# Mutating a minibinder against an ArsR-type helix-turn-helix protein

The starting design was a helical minibinder of 90 residues, set against a bacterial HTH arsR-type domain-containing protein.

Target sequence: MNREEIHRIHEIDEAKLSDLAELFKMFGDTTRVKILYDLFSGEKSVSEITEDLDMNQSAISHQLKILKTAKLIRSRREGKAMIYSLADDHVKTIILMGKEHIEE

Starting binder: SLLRQAIAAIVEFQEQNPDMSEEEKDALSDIGYELVQALEAQGGPPSAGKKRDRLAVLLNILFDPDVEDPEDIEELREEIMEILEELDQQ

Folding the sequences together gives this model.
Amino acid sequence: MNREEIHRIHEIDEAKLSDLAELFKMFGDTTRVKILYDLFSGEKSVSEITEDLDMNQSAISHQLKILKTAKLIRSRREGKAMIYSLADDHVKTIILMGKEHIEE
Amino acid sequence: SLLRQAIAAIVEFQEQNPDMSEEEKDALSDIGYELVQALEAQGGPPSAGKKRDRLAVLLNILFDPDVEDPEDIEELREEIMEILEELDQQ
């Protein structure tokens, strides 16, 4: 690795590194990982996620707000319900890579 | 009760401040969640539990930055206030 390549590696913005660290903190919570894993099969309402995970709706709704603020999930309105899905395939990939690592 | 009055105040603040920032919405959503958890801790009949769960969901949607349709927002406020009245009668 030459000097120019080393400088490019060290040019990572401090703000972007902080954002990356905050992103990984989202995956450091069991409930949030369970919700993300539950959404692998497709979009779901709060009620569907609640039923799948056997938790109360207020707890799930709160975690969904946290995940949406972190851009790990997205939502759309359907009538009187809010429907949630994974933001993109990268979220699924991160979880599956972590699962593969711990199963080694 | 003071907890229900606090939730009503949050809803009234949202009505008076439709242009609040995403940071303010996030903070009020967190406060709303905590107030509903405090109501949960007071206990009550099983029907109150369902109302409290619905209340928490509605507060989360009310303060969601992507929910911008004024008719949807007014309907959310109305349903929240109806639930608060029903809980107040217990």

The binder's second and third helices lay against the target helix bearing Gln57, Ser58, Ser61, His62 and Lys65. Acidic binder residues paired with the target's Lys65, Lys68 and Arg77.

All structures and binding effects here are predictions; none of these binders was made or tested. Each candidate was compared with the reference, the best design up to that point. Mutations always refer to the binder.

## Arg52Ala and Ile61Glu

The first candidate was a better predicted binder and became the reference. In helix 3, Glu61 kept isoleucine's packing against target Met82 and added a salt bridge to target Arg77. Position 52 had no steady target contact before or after, so the new charge pair is the likelier cause, though it was not tested alone.

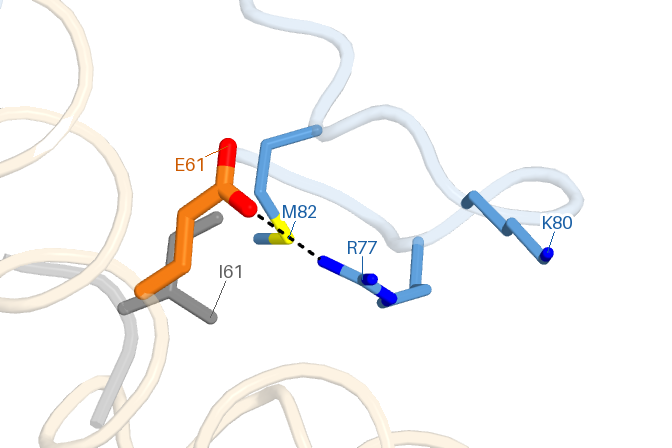
Ile61Glu near target Arg77, Lys80 and Met82, with the old side chain gray, the new one orange and target residues blue. The close-ups each come from a single predicted structure, whose polar contacts are dashed; the text goes by what most predictions agree on, which may be fewer bonds.

## Glu61His and Asp66Asn

Predicted binding was far poorer. Glu61 had paired with target Arg77, and the loop residue Asp66 with target Lys68. With both negative charges gone, the binder could not be placed reliably, suggesting that this basic surface favors acidic partners.

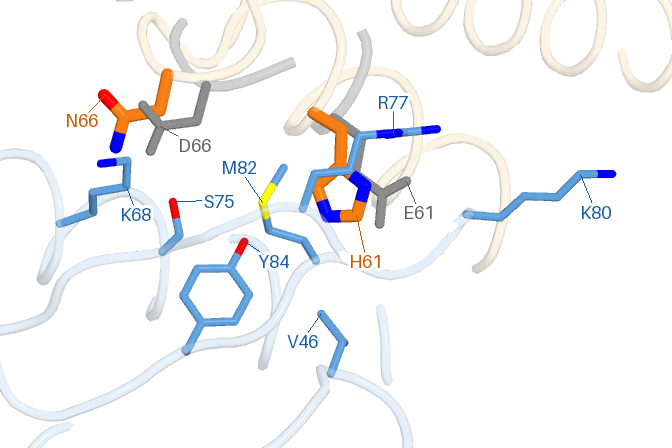
Glu61His and Asp66Asn with target Lys68, Ser75, Arg77 and Met82.

## Glu40Met and Ala56Tyr

This pair gave a far better predicted binder, the next reference. Ala56 in helix 3 had reached only target Ser58, whereas the tyrosine ring also covered target Ser61 and His62, and neighboring binder residues gained hydrogen bonds. Position 40 still only grazed the target, so the larger packing surface at 56 probably mattered more.

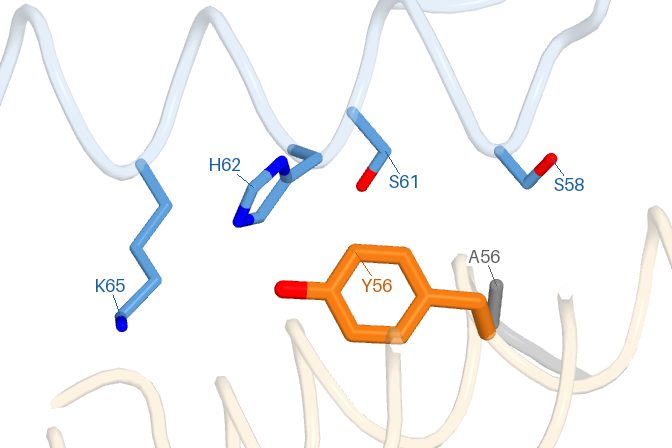
Ala56Tyr beside target Ser58, Ser61 and His62.

## Phe13Tyr and Glu68Thr

The candidate was a comparable predicted binder, and the reference stayed. Neither position 13 in helix 1 nor loop position 68 made lasting contact with the target, whichever residue it held.

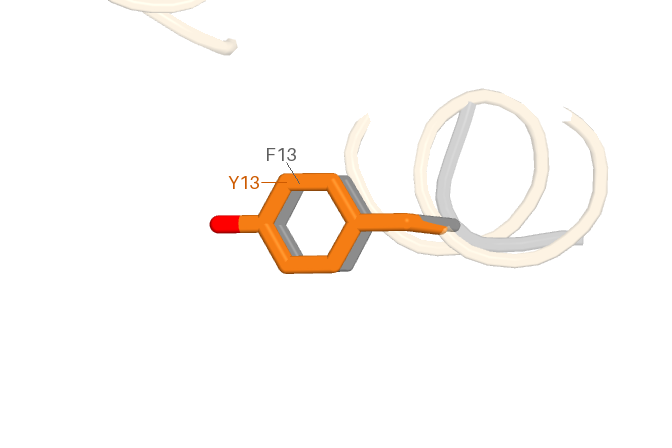
Phe13Tyr, with no target residue close enough to draw.

## Tyr56His and Glu75Trp

These mutations made a far poorer predicted binder. His56 touched the same target residues as tyrosine and even hydrogen-bonded to Ser58, but binder Tyr33 and Asp53 lost contacts with that serine. In helix 4, Trp75 traded a salt bridge with target Lys80 for packing against it. Either change could have been costly.

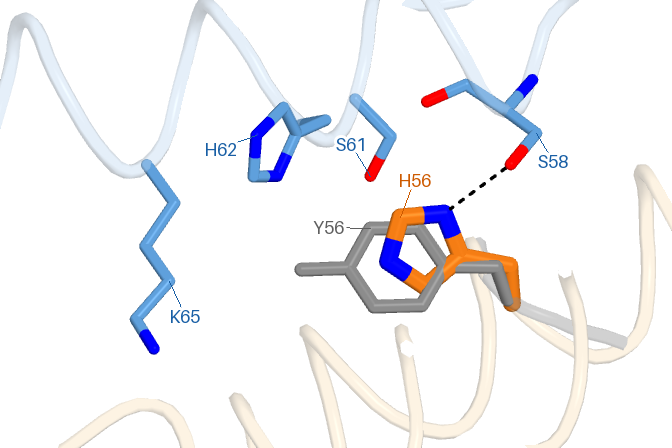
Tyr56His beside target Ser58, Ser61 and His62.

## Asp53Ile and Asp72Leu

The result was a far poorer predicted binder with no dependable placement. Asp53 in helix 3 had hydrogen-bonded to the target's Ser58 side chain and the backbone of Gln57 and Ser58. Asp72 in helix 4 had formed salt bridges with target Arg77 and Lys80. Hydrocarbon side chains can do neither job.

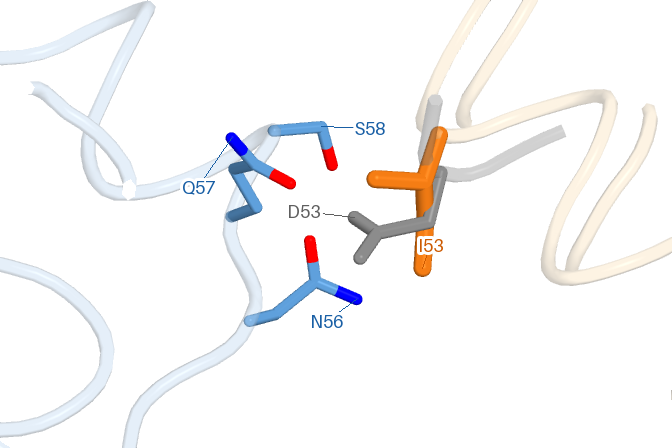
Asp53Ile near target Asn56, Gln57 and Ser58.

## Asp26Tyr and Ser29Ala

Changing these helix 2 residues produced a poorer predicted binder. Tyr26 rested against target Lys65 and Thr69 but lacked aspartate's salt bridge and backbone hydrogen bond to the lysine. Ala29 packed on that lysine as serine had, which points toward position 26 as the cause.

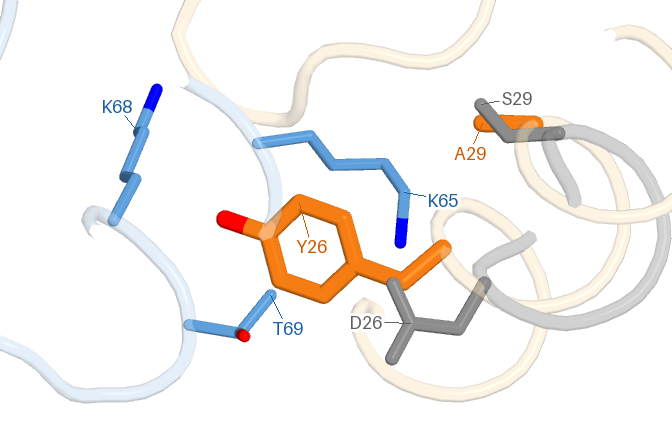
Asp26Tyr and Ser29Ala with target Lys65, Lys68 and Thr69.

## Gln5Glu and Glu75Trp

This candidate was a better predicted binder and took over as the reference. Position 5 in helix 1 made no steady target contact. Trp75 again replaced the salt bridge to target Lys80 with packing, and a broad ring can suit lysine's long aliphatic stem. Credit cannot be divided between the mutations, but the result implicates His56 in the earlier decline.

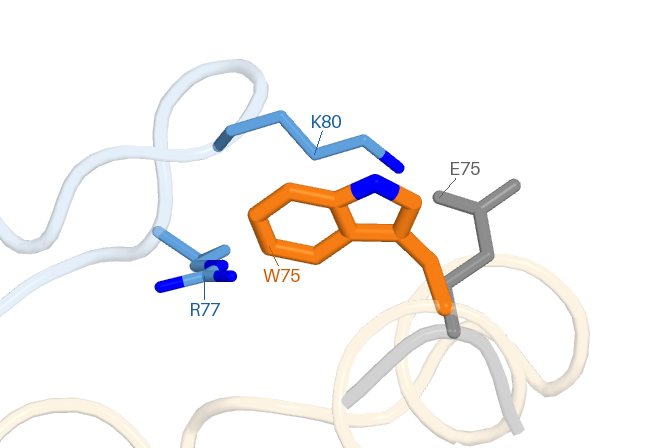
Glu75Trp near target Arg77 and Lys80.

## Val57Thr and Asp72Leu

Here the predicted binder was poorer. Thr57 in helix 3 kept valine's contact with target Val46 but lost that with target Gln57. It hydrogen-bonded to target Ser61 while binder Asn60 ceased to, so the hydroxyl may simply have displaced a good partner. Leu72 touched target Arg77 but gave up aspartate's salt bridges.

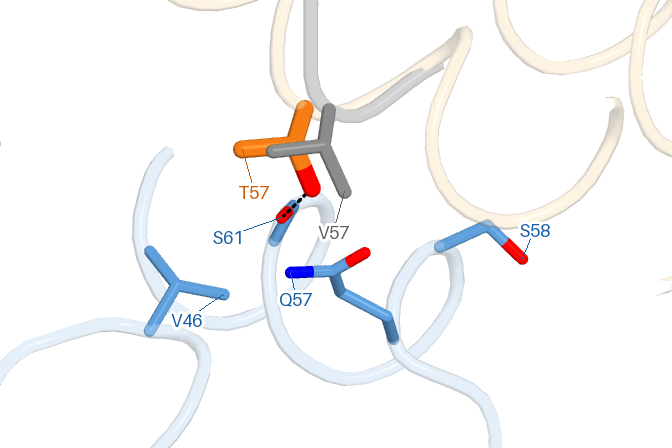
Val57Thr among target Val46, Gln57, Ser58 and Ser61.

## Tyr33Phe and Trp75Thr

A poorer predicted binder resulted. Without the hydroxyl, Phe33 in helix 2 still met target His62 but no longer Ser58, and binder Gln37 lost its hydrogen bond to that serine. The small Thr75 hardly reached target Lys80. Both mutations trimmed the interface.

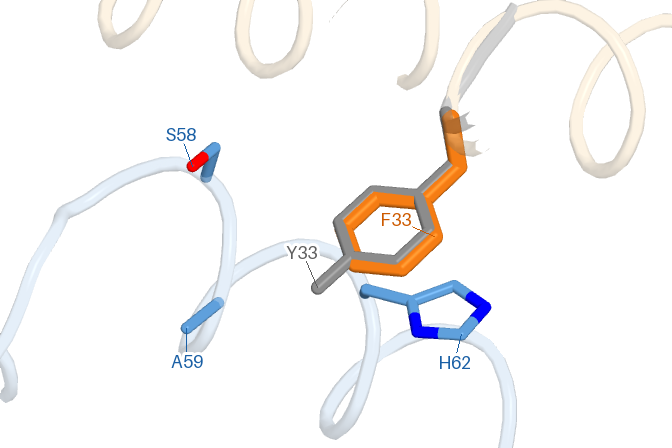
Tyr33Phe near target Ser58, Ala59 and His62.

## Asp72Trp and Trp75Asp

Swapping these residues yielded a poorer predicted binder. Trp72 spread across target Arg77, Lys80, Ala81 and Met82, and Asp75 paired with Lys80. However, the salt bridges from position 72 vanished, as did the one from binder Glu61 to target Arg77. A new pairing of binder Asp69 with that arginine apparently did not compensate.

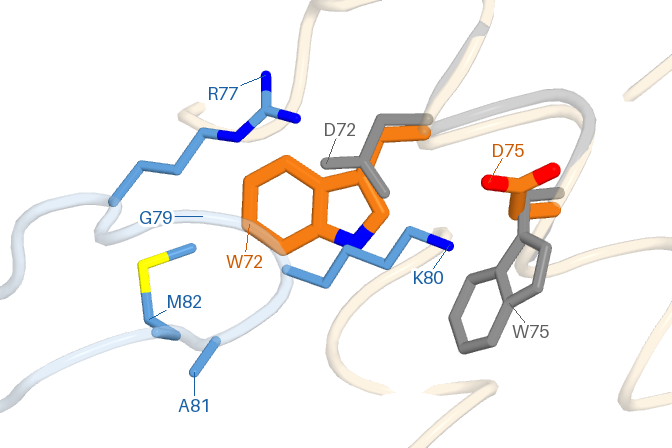
Asp72Trp and Trp75Asp with target Arg77, Lys80, Ala81 and Met82.

## Tyr33Asp and Asp53Glu

The candidate was a far poorer predicted binder. Asp33 abandoned tyrosine's packing on target Ser58 and His62 for a salt bridge to target Lys65, while binder Asp26 lost its hold on that lysine. The longer Glu53 still hydrogen-bonded to target Ser58 but lost target Gln57. Charge seems a poor substitute for the ring at 33, though Glu53 may share the blame.

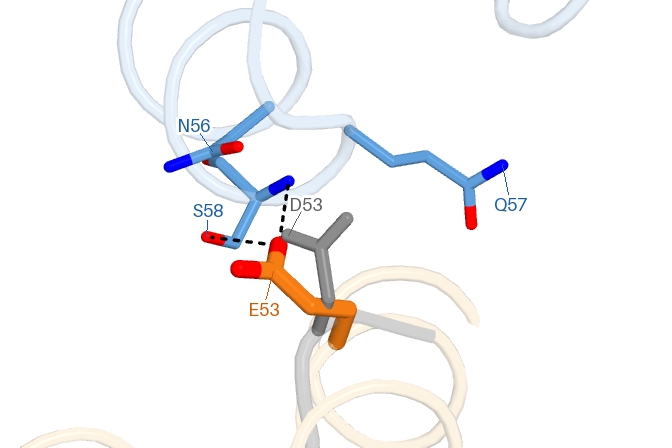
Asp53Glu near target Asn56, Gln57 and Ser58.

## Tyr56Ala and Asp72Glu

These substitutions also gave a far poorer predicted binder. Alanine at 56 retained only target Ser58, losing the ring's contact with target Ser61 and His62. Glu72 kept the salt bridge to target Arg77 but not Lys80. The missing ring was plausibly the greater loss.

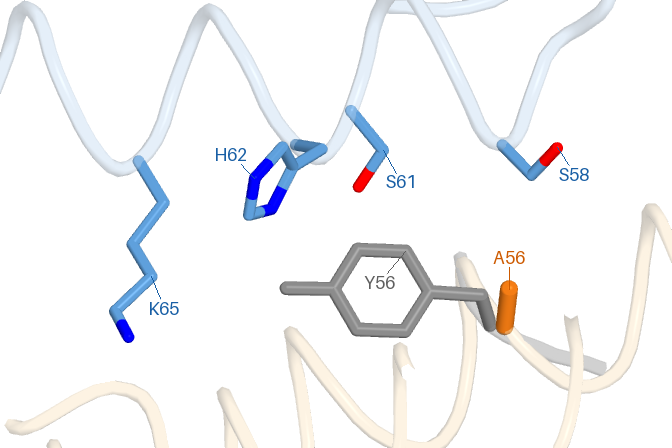
Tyr56Ala beside target Ser58, Ser61 and His62.

## Asp53Gly and Tyr56Phe

As a predicted binder, this candidate was far poorer. Phe56 preserved tyrosine's packing partners, but Gly53 lost aspartate's hydrogen bonds and only brushed target Gln57 and Ser58. That implicates position 53, without ruling out a role for the Tyr56 hydroxyl.

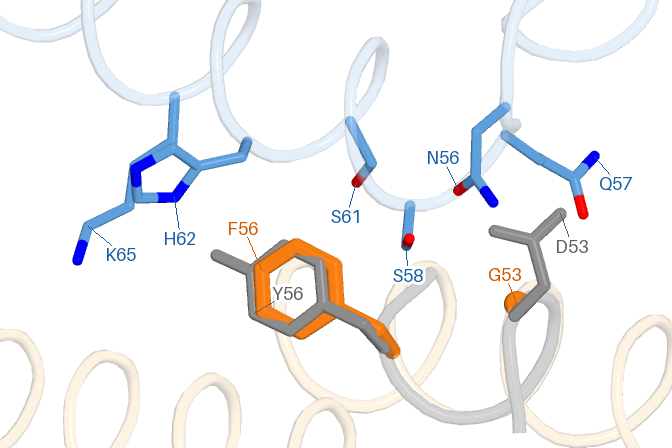
Asp53Gly and Tyr56Phe with target Gln57, Ser58, Ser61 and His62.

## Tyr56Ala and Glu61Ile

Restoring these starting residues made a far poorer predicted binder. Ala56 again fell short of target Ser61 and His62, and Ile61 packed on target Met82 without pairing with Arg77. This fits the idea that Tyr56 and Glu61 contributed to the earlier gains, but does not separate their shares.

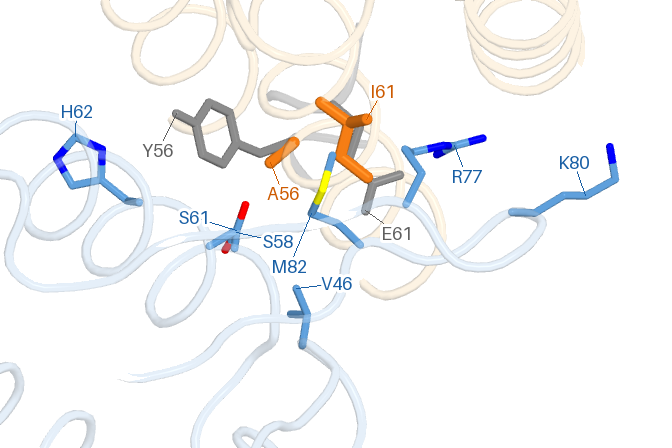
Tyr56Ala and Glu61Ile with target Ser58, Ser61, His62, Arg77 and Met82.

## Asp53Gln and Val57Met

Lengthening these side chains led to a far poorer predicted binder. Gln53 kept a hydrogen bond to the backbone of target Gln57 but none to target Ser58. Met57 touched target Val46 and lost valine's contact with target Gln57. This corner appears to fit short side chains better.

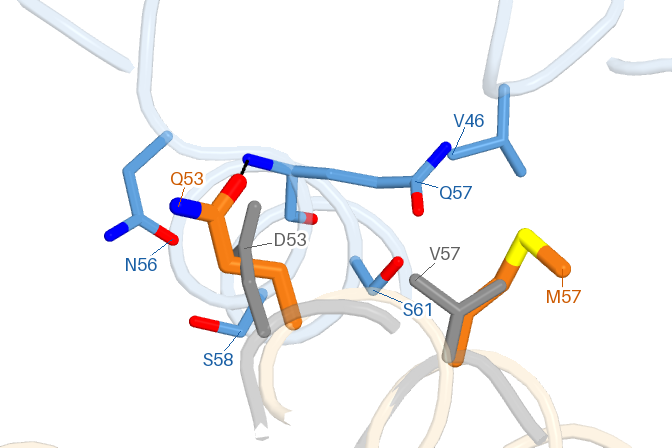
Asp53Gln and Val57Met with target Val46, Asn56, Gln57 and Ser58.

## The resulting design

The best design carried Gln5Glu, Glu40Met, Arg52Ala, Ala56Tyr, Ile61Glu and Glu75Trp. It was a far better predicted binder than the start, with a confidently modelled interface.

Final binder: SLLREAIAAIVEFQEQNPDMSEEEKDALSDIGYELVQALMAQGGPPSAGKKADRLYVLLNELFDPDVEDPEDIEWLREEIMEILEELDQQ

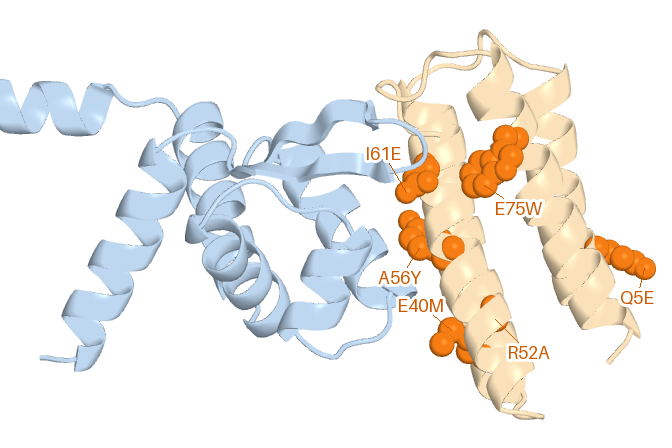
The final complex, with the target pale blue, the binder pale orange and side chains that differ from the start as orange spheres.

## What this target wants

Because mutations came in pairs, preferences at single positions are inferences. Along the target helix, the predictions favor tyrosines at binder positions 33 and 56, covering target Ser58 and His62. They also favor a short Asp53 hydrogen-bonding to target Gln57 and Ser58, a compact nonpolar Val57 against target Val46, and Asn60 left free to bond with target Ser61.

Around that center, the predictions favor acids facing the target's basic residues: Asp26 and Asp30 for Lys65, Asp64 and Asp66 for Lys68, Glu61 for Arg77, and Asp72 for Arg77 and Lys80. Binder position 75 is the exception, where tryptophan lay against target Lys80 in the best design.

The changes to avoid are neutralizing those acids, shrinking the aromatic residues and replacing Asp53, even with glutamate. A new hydrogen bond or salt bridge was no assurance of better predicted binding when existing ones were lost along the way.